# Side chains at a minibinder's interface with a DUF3775 protein

An exposed phenylalanine, set among acidic side chains, is the most distinctive residue of this site on a DUF3775 domain-containing protein from Sphingomonadales. The binder is a helical miniprotein of 77 residues that faces the site with its second and third helices.

Target sequence, possibly one domain of the protein: MDRRSILASLLAFDRPLPELNDALDGLEWSDEPVETLRRTHIAAVVRRFAAATLTAGEVEAWASLVESREDLGFEPRHEEAIADALFDLGNPDLQGALHEIVDDLLEALEG

Starting binder: MKVEDYIDELIEDFRKEVEEEAKKTGDKEKLKKFAYKLADEVRKKLQDKEKEQGANNKERMKYKKILREGFKKVLLN

This is the structural model for those sequences.
């Protein structure tokens, strides 16, 4: 898979994290933003957690992996909301358990 | 300097700045917003160091994990 396709798959979280990690490990380093992380990507992951199709651990690991990418852009004019949401998802103890902040997260991303 | 040693310096500087800001404000939400913005600045410094050192993806992911754990230790105390 090429970089753009791997990053699109990461953002959609349409594959298990081990597969995404293996694909990303095959890429050379780049800081060129070839895909854009949008509020809808994060909101979809939060909703999958709320529907119990993702565990809190999977969400935390996904957020950490996405945050580590230097080849992703952030949705224009929503950079702070996206960065804050990623930080909350990657550090769940700071704001309480993930199930307690779902509504606040979705409001911040979509409100 | 080794990247890991630099990360330790970044975490210590982050801790000091968060503690100093905590002395200035009793507002937990303002302190949180300050800390999150500072964490973004620290991440950019690490990215610059990783670029200088030619770190590969595995090394960069390792370094970012170390930094993230350091942020947690500061913010949870």
């Amino acid at each position: 898979m090429d970089r753009r396709s791997i990053l699109a798959s990461l953002l959609a979280f349409d594959r298990p994290l081990p597969e995404l990690n293996d694909a990303l490990d095959g890429l050379e380093w780049s800081d060129e933003p070839v895909e854009t992380l949008r509020r809808t990507h994060i909101a979809a992951v939060v909703r999958r957690f709320a529907a119990a199709t993702l565990t809190a651990g999977e969400v935390e690991a996904w957020a950490s992996l996405v945050e580590s990418r230097e080849d992703l852009g952030f949705e224009p004019r929503h950079e702070e909301a996206i960065a804050d949401a990623l930080f909350d998802l990657g550090n769940p103890d700071l704001q309480g358990a993930l199930h307690e902040i779902v509504d606040d997260l979705l409001e911040a991303l979509e409100g | 300097m080794k990247v890991e040693d630099y990360i330790d310096e970044l975490i210590e500087d982050f801790r000091k700045e968060v503690e100093e800001e905590a002395k200035k404000t009793g507002d937990k939400e303002k302190l949180k917003k300050f800390a999150y913005k500072l964490a973004d600045e620290v991440r950019k410094k690490l990215q610059d160091k990783e670029k200088e050192q030619g770190a590969n993806n595995k090394e960069r992911m390792k370094y970012k994990k170390i930094l993230r754990e350091g942020f947690k230790k500061v913010l949870l105390n």

All structures and effects on binding described here are computed, and none is an experimental observation. Each mutant carries one replacement in the binder and is compared with the parent, the best design up to that point.

## R43L

What happens when leucine replaces Arg43 in helix 2?

R43L is predicted to impair binding, so arginine stays. Arg43 lies against the target's Glu67 and Phe87 and forms a salt bridge with Glu67. The mutant cannot be placed reliably on the target, plausibly because the shorter, uncharged leucine cannot supply that charge pair.

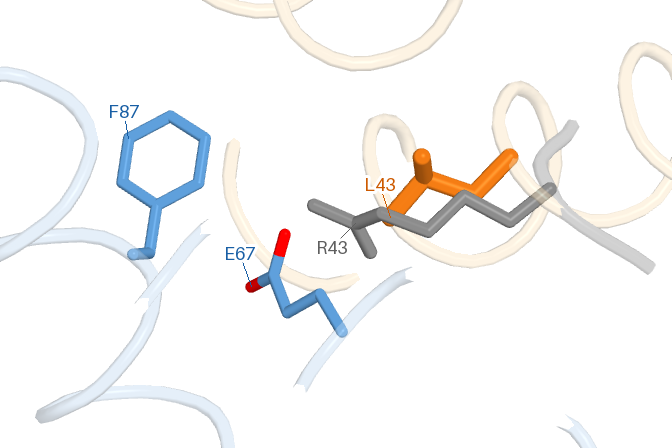
R43L beside Glu67 and Phe87, with the old side chain gray, the new one orange and target residues blue. Only one of the repeated predictions is pictured each time, with dashes for its possible hydrogen bonds; a bond that most other predictions lack is treated as absent in the text.

## N57H

How does histidine compare with Asn57 in helix 3?

N57H is predicted to improve binding greatly, and this mutant becomes the parent. Asparagine hydrogen-bonds to the target backbone at Leu24 and Leu27, whereas histidine bonds to Asn21 and rests against Leu24 and Asp25. Elsewhere, binder Met61 gains contact with target Ser64 and Leu65, while binder Lys64 loses its salt bridge to target Glu70. The ring may help by combining a hydrogen bond with a flat packing surface.

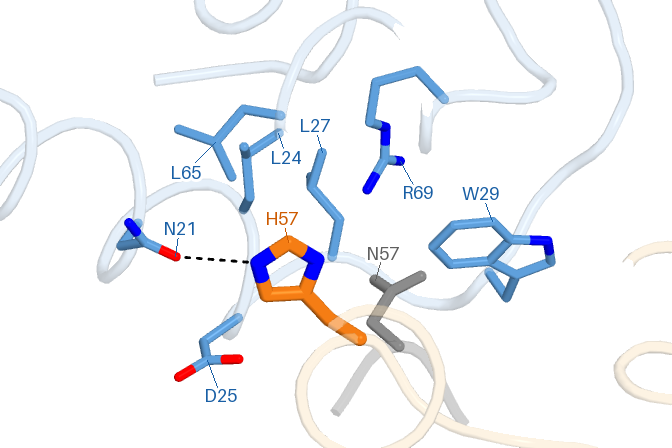
N57H among target residues including Asn21, Leu24, Asp25 and Leu27.

## K72F

What does phenylalanine do in place of Lys72 in helix 3?

K72F is predicted to be strongly deleterious and is dropped. In this parent, Lys72 forms a salt bridge with target Asp93, and the mutant yields no dependable bound arrangement. A bulky, uncharged ring probably suits this acidic loop poorly.

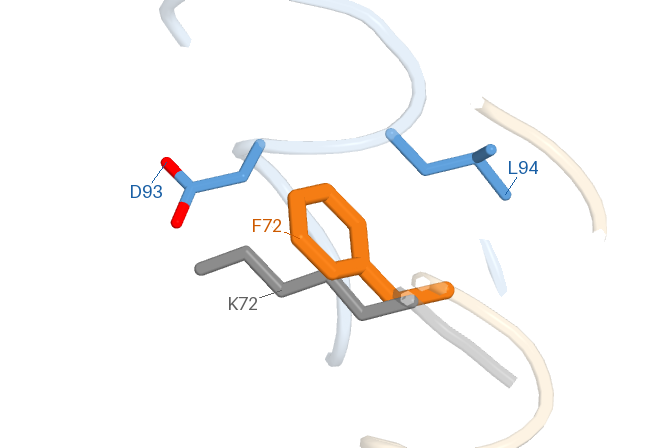
K72F near target Asp93 and Leu94.

## V42T

What follows from exchanging Val42 in helix 2 for threonine?

V42T is predicted to be beneficial and is carried forward. Threonine has nearly the shape of valine, with a hydroxyl in place of one methyl group. Neither residue touches the target consistently, so the contacts do not explain the gain.

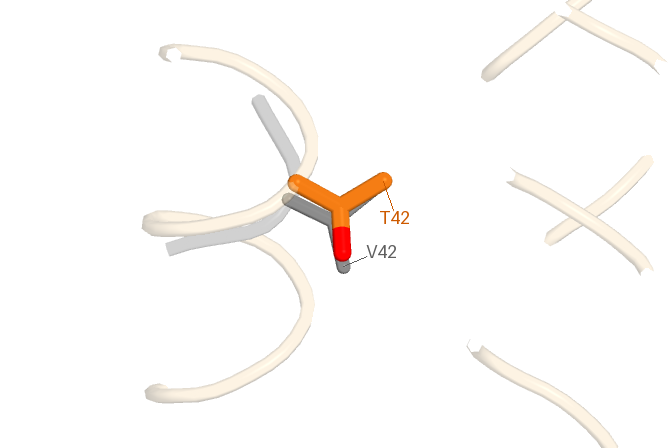
V42T, with no target residue close enough to be drawn.

## K32Q

How does the design respond to glutamine in place of Lys32 in helix 2?

K32Q is predicted to be neutral, and the parent keeps lysine. Both side chains hydrogen-bond to target Gln95, although only lysine also packs against it. This suggests that the positive charge matters little here.

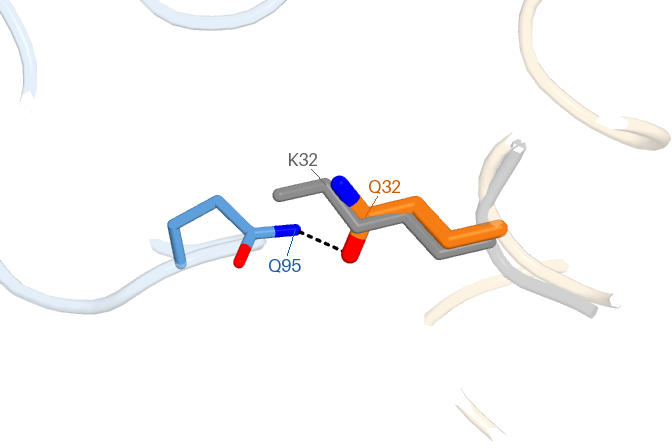
K32Q next to target Gln95.

## H57Y

What is the effect of tyrosine in place of His57?

H57Y is predicted to impair binding severely, so histidine remains. Tyrosine still touches target Asp25 and reaches Trp29, but gives up the Asn21 hydrogen bond and the Leu24 contact. Binder Met61 also parts from target Leu65, and new salt bridges elsewhere do not compensate. The longer ring seems unable to sit where histidine does.

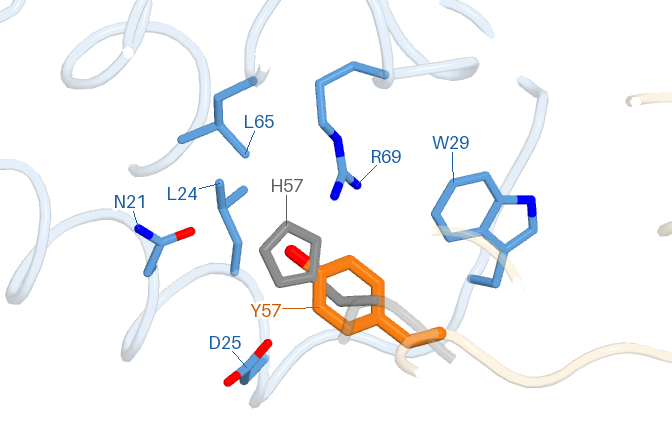
H57Y with nearby target residues, including Asn21, Leu24, Asp25 and Trp29.

## K51V

How does valine fare at the site of Lys51 in helix 2?

K51V is predicted to be highly deleterious and is not kept. Lys51 pairs with Asp31 in a target loop, and with valine the complex has no well-defined geometry. The missing salt bridge is a likely cause, though valine's low preference for helices could contribute.

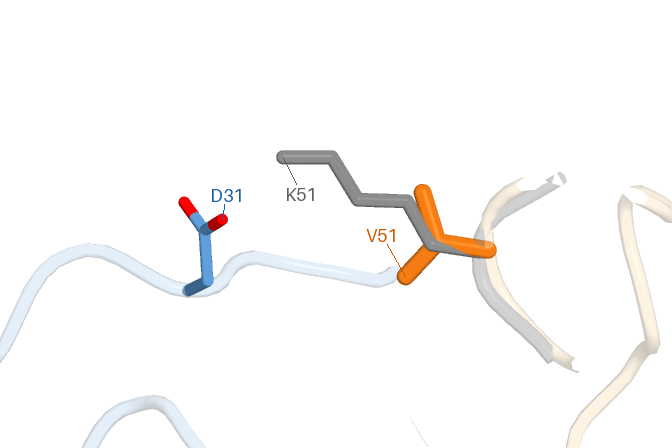
K51V near target Asp31, with the mutant laid onto the parent's pose.

## L75E

What if Leu75 in helix 3 becomes glutamate?

L75E is predicted to impair binding sharply, and leucine is retained. Leu75 nestles against target Phe87 and Leu94, while the mutant's placement is uncertain. Burying a carboxylate against these hydrophobic side chains would presumably be costly, especially on an already acidic surface.

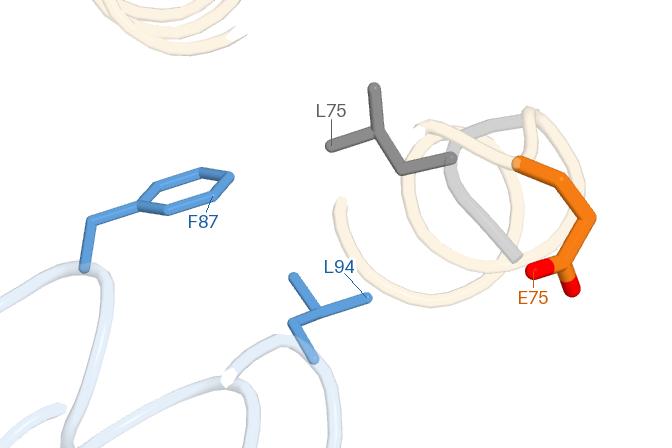
L75E near target Phe87 and Leu94, with the mutant superimposed on the parent's pose.

## K64L

What comes of putting leucine in place of Lys64 in helix 3?

K64L is predicted to improve binding and joins N57H and V42T in the parent. The lysine, no longer paired with target Glu70, only grazes target Ser68. Leucine settles against target Ser64, and binder Arg68 gains a contact with target Gly90. A helix-favoring side chain that packs here appears more useful than a flexible one with an unpaired charge.

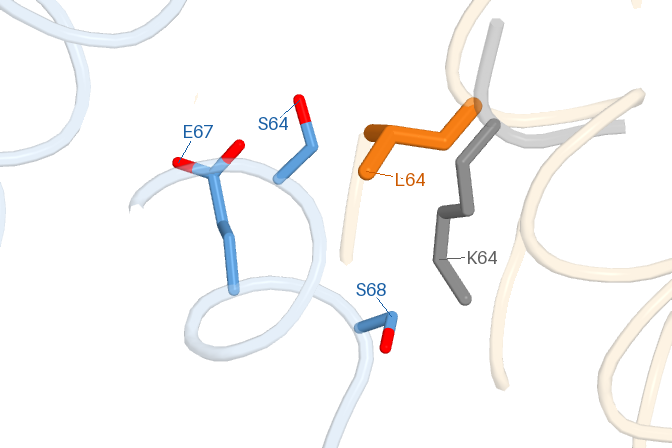
K64L facing target Ser64, Glu67 and Ser68.

## Y36F

How does phenylalanine compare with Tyr36 in helix 2?

Y36F is predicted to be deleterious, so tyrosine stays. Tyr36 lies across target Asp84, Phe87 and Asp88 and hydrogen-bonds to Asp88 and Gln95. Phenylalanine makes neither bond and touches Phe87, Leu94 and Gln95, while binder Phe71 and Leu75 both lose contact with target Phe87. The hydroxyl may hold the ring in a position that lets its neighbors pack too.

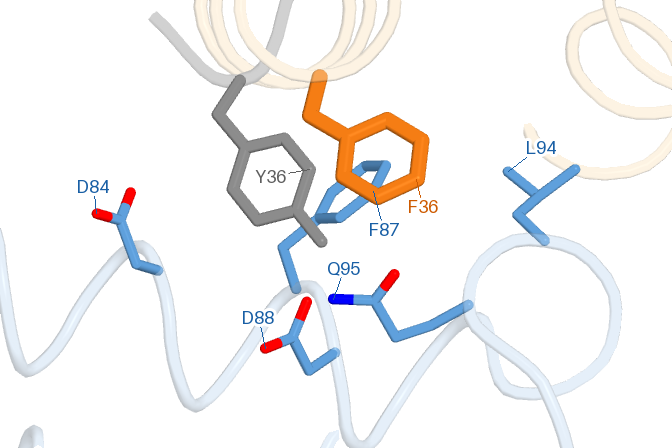
Y36F amid target Asp84, Phe87, Asp88, Leu94 and Gln95.

## K33R

What results when arginine replaces Lys33 in helix 2?

K33R is predicted to be neutral and is not adopted. Lys33 has no stable target contact in this parent, whereas arginine forms salt bridges with target Glu80 and Asp84. The added contacts bring no evident benefit, perhaps because water competes well for charges at the rim of an interface.

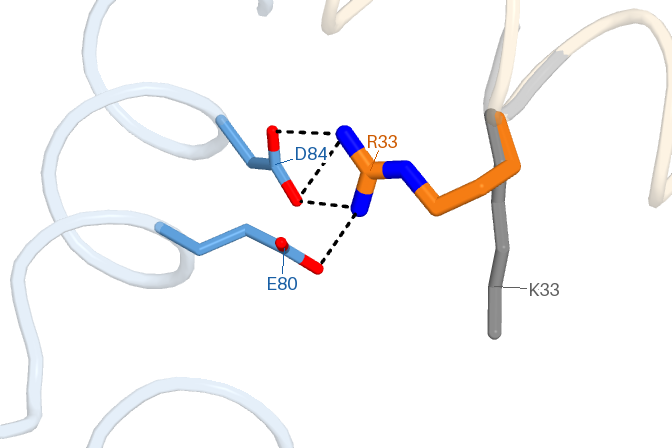
K33R alongside target Glu80 and Asp84.

## K72R

What does arginine do in place of Lys72?

K72R is predicted to leave binding essentially unchanged, so the parent stands. By now Lys72 merely brushes target Leu94, while arginine packs against Asp93 and forms a salt bridge with it. Taken with K72F, this suggests that the position prefers a flexible, positively charged side chain without depending on that particular bridge.

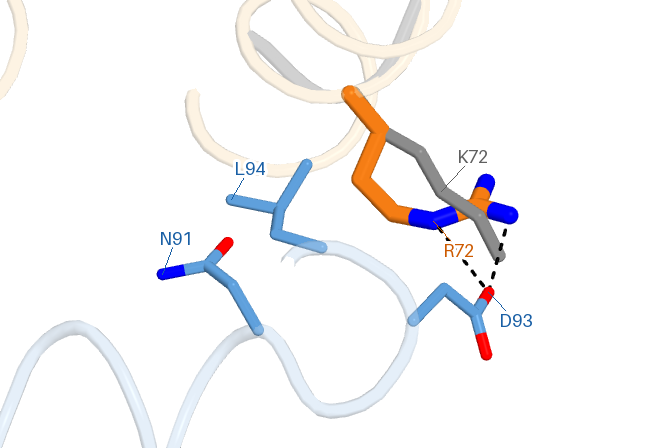
K72R near target Asn91, Asp93 and Leu94.

## H57S

How does serine fare as a replacement for His57?

H57S is predicted to impair binding and is set aside. Serine still touches target Leu24 and Asp25 but lacks the hydrogen bond to Asn21, and contacts gained elsewhere do not make up the difference. Of the four residues tried here, only histidine makes that bond, which may account for its advantage.

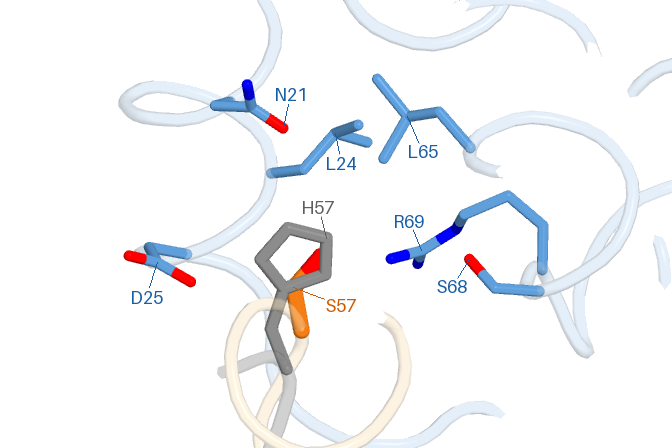
H57S with target neighbors including Asn21, Leu24 and Asp25.

## R68K

What happens if lysine takes the place of Arg68 in helix 3?

R68K is predicted to be neutral, and arginine remains. Lysine preserves the salt bridge to target Glu67 and the hydrogen bonds to target Ser64 and the Gly90 backbone, although binder Arg43 loses its own contact with Glu67. Either long, basic side chain seems able to serve this polar patch.

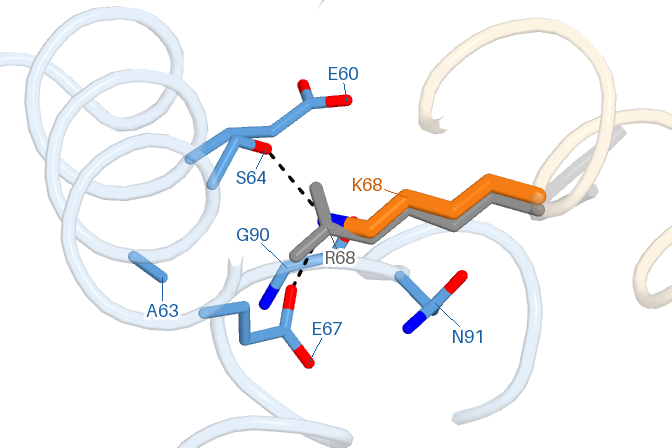
R68K among target residues including Ser64, Glu67, Gly90 and Asn91.

## Y36N

What is the effect of exchanging Tyr36 for asparagine?

Y36N is predicted to be strongly deleterious and is discarded. Asparagine still touches target Phe87 and bonds to Gln95, but it loses Asp84 and Asp88, and binder Leu75 comes away from Phe87. The predicted penalty exceeds that of Y36F, implying that both the ring and the hydroxyl of tyrosine contribute.

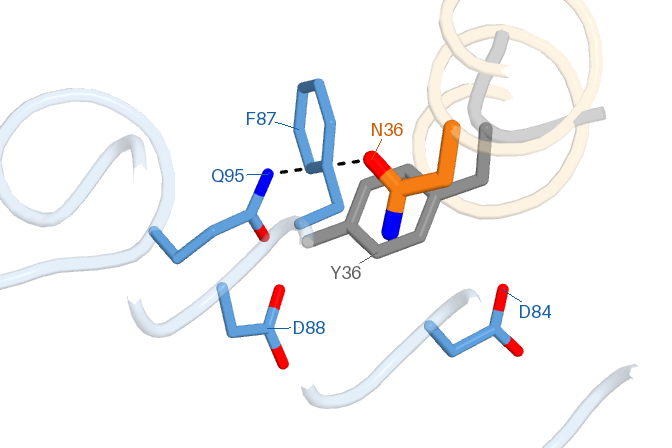
Y36N beside target Asp84, Phe87, Asp88 and Gln95.

## L64A

How does the design respond when its Leu64 becomes alanine?

L64A is predicted to impair binding, so leucine is kept. Leucine leans on target Ser64, whereas alanine makes no lasting contact, and binder Arg68 also stops packing against that serine. Alanine is an excellent helix former, so leucine's advantage over both alanine and lysine probably comes from filling this space.

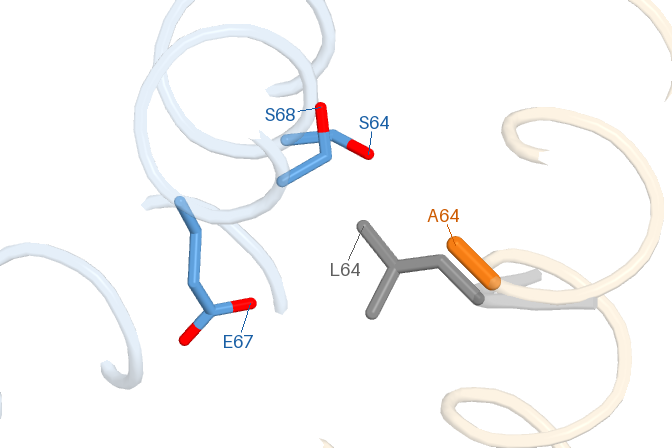
L64A opposite target Ser64, Glu67 and Ser68.

## A39F

What follows when phenylalanine replaces Ala39 in helix 2?

A39F is predicted to impair binding greatly, and alanine stays. Both residues touch target Phe87, but in the mutant, binder Phe71 and Leu75 no longer do. The large ring likely crowds them away from their shared partner.

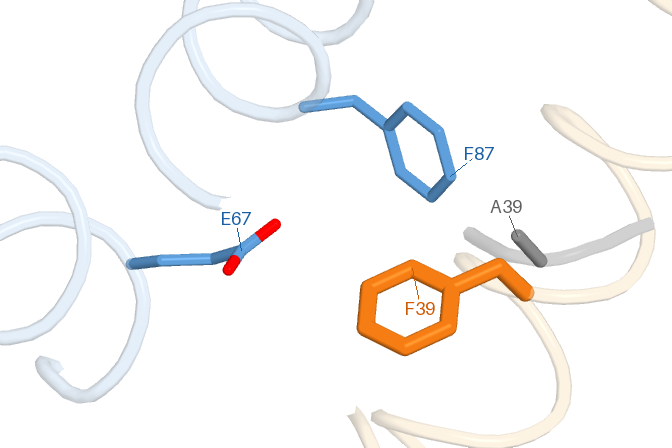
A39F next to target Glu67 and Phe87.

## The resulting design

The best design overall combines V42T, N57H and K64L. It is predicted to bind far better than the starting binder, and its interface is modelled with confidence.

Final binder: MKVEDYIDELIEDFRKEVEEEAKKTGDKEKLKKFAYKLADETRKKLQDKEKEQGANHKERMKYLKILREGFKKVLLN

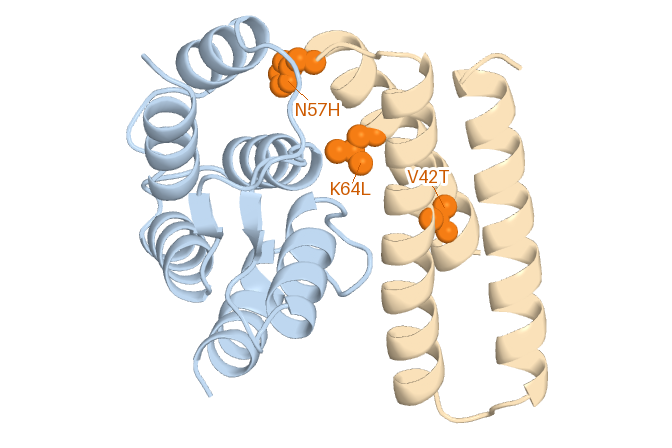
The whole final complex, with the target pale blue, the binder pale orange and side chains that differ from the start as orange spheres.

## What this target wants from a binder

The predictions favor a close-fitting cluster around target Phe87, formed by binder Tyr36, Ala39, Phe71 and Leu75. Position 36 does best with both a ring and a hydroxyl, position 39 with a small side chain and position 75 with a hydrophobic one. Along helix 3, they favor histidine at 57, bonded to target Asn21, and leucine at 64, packed against target Ser64. Threonine is preferred at 42 for reasons the contacts leave open.

Around this core, the acidic surface is predicted to suit long, basic binder side chains: Arg43 facing target Glu67, Lys51 facing target Asp31, and either lysine or arginine at 68 and 72. Extra salt bridges at the rim bring no clear computed gain.

The predictions argue against hydrophobic replacements at 43, 51 and 72, a negative charge at 75, bulk at 39, trimming the side chain at 36 or 64, and exchanging His57 for tyrosine or serine.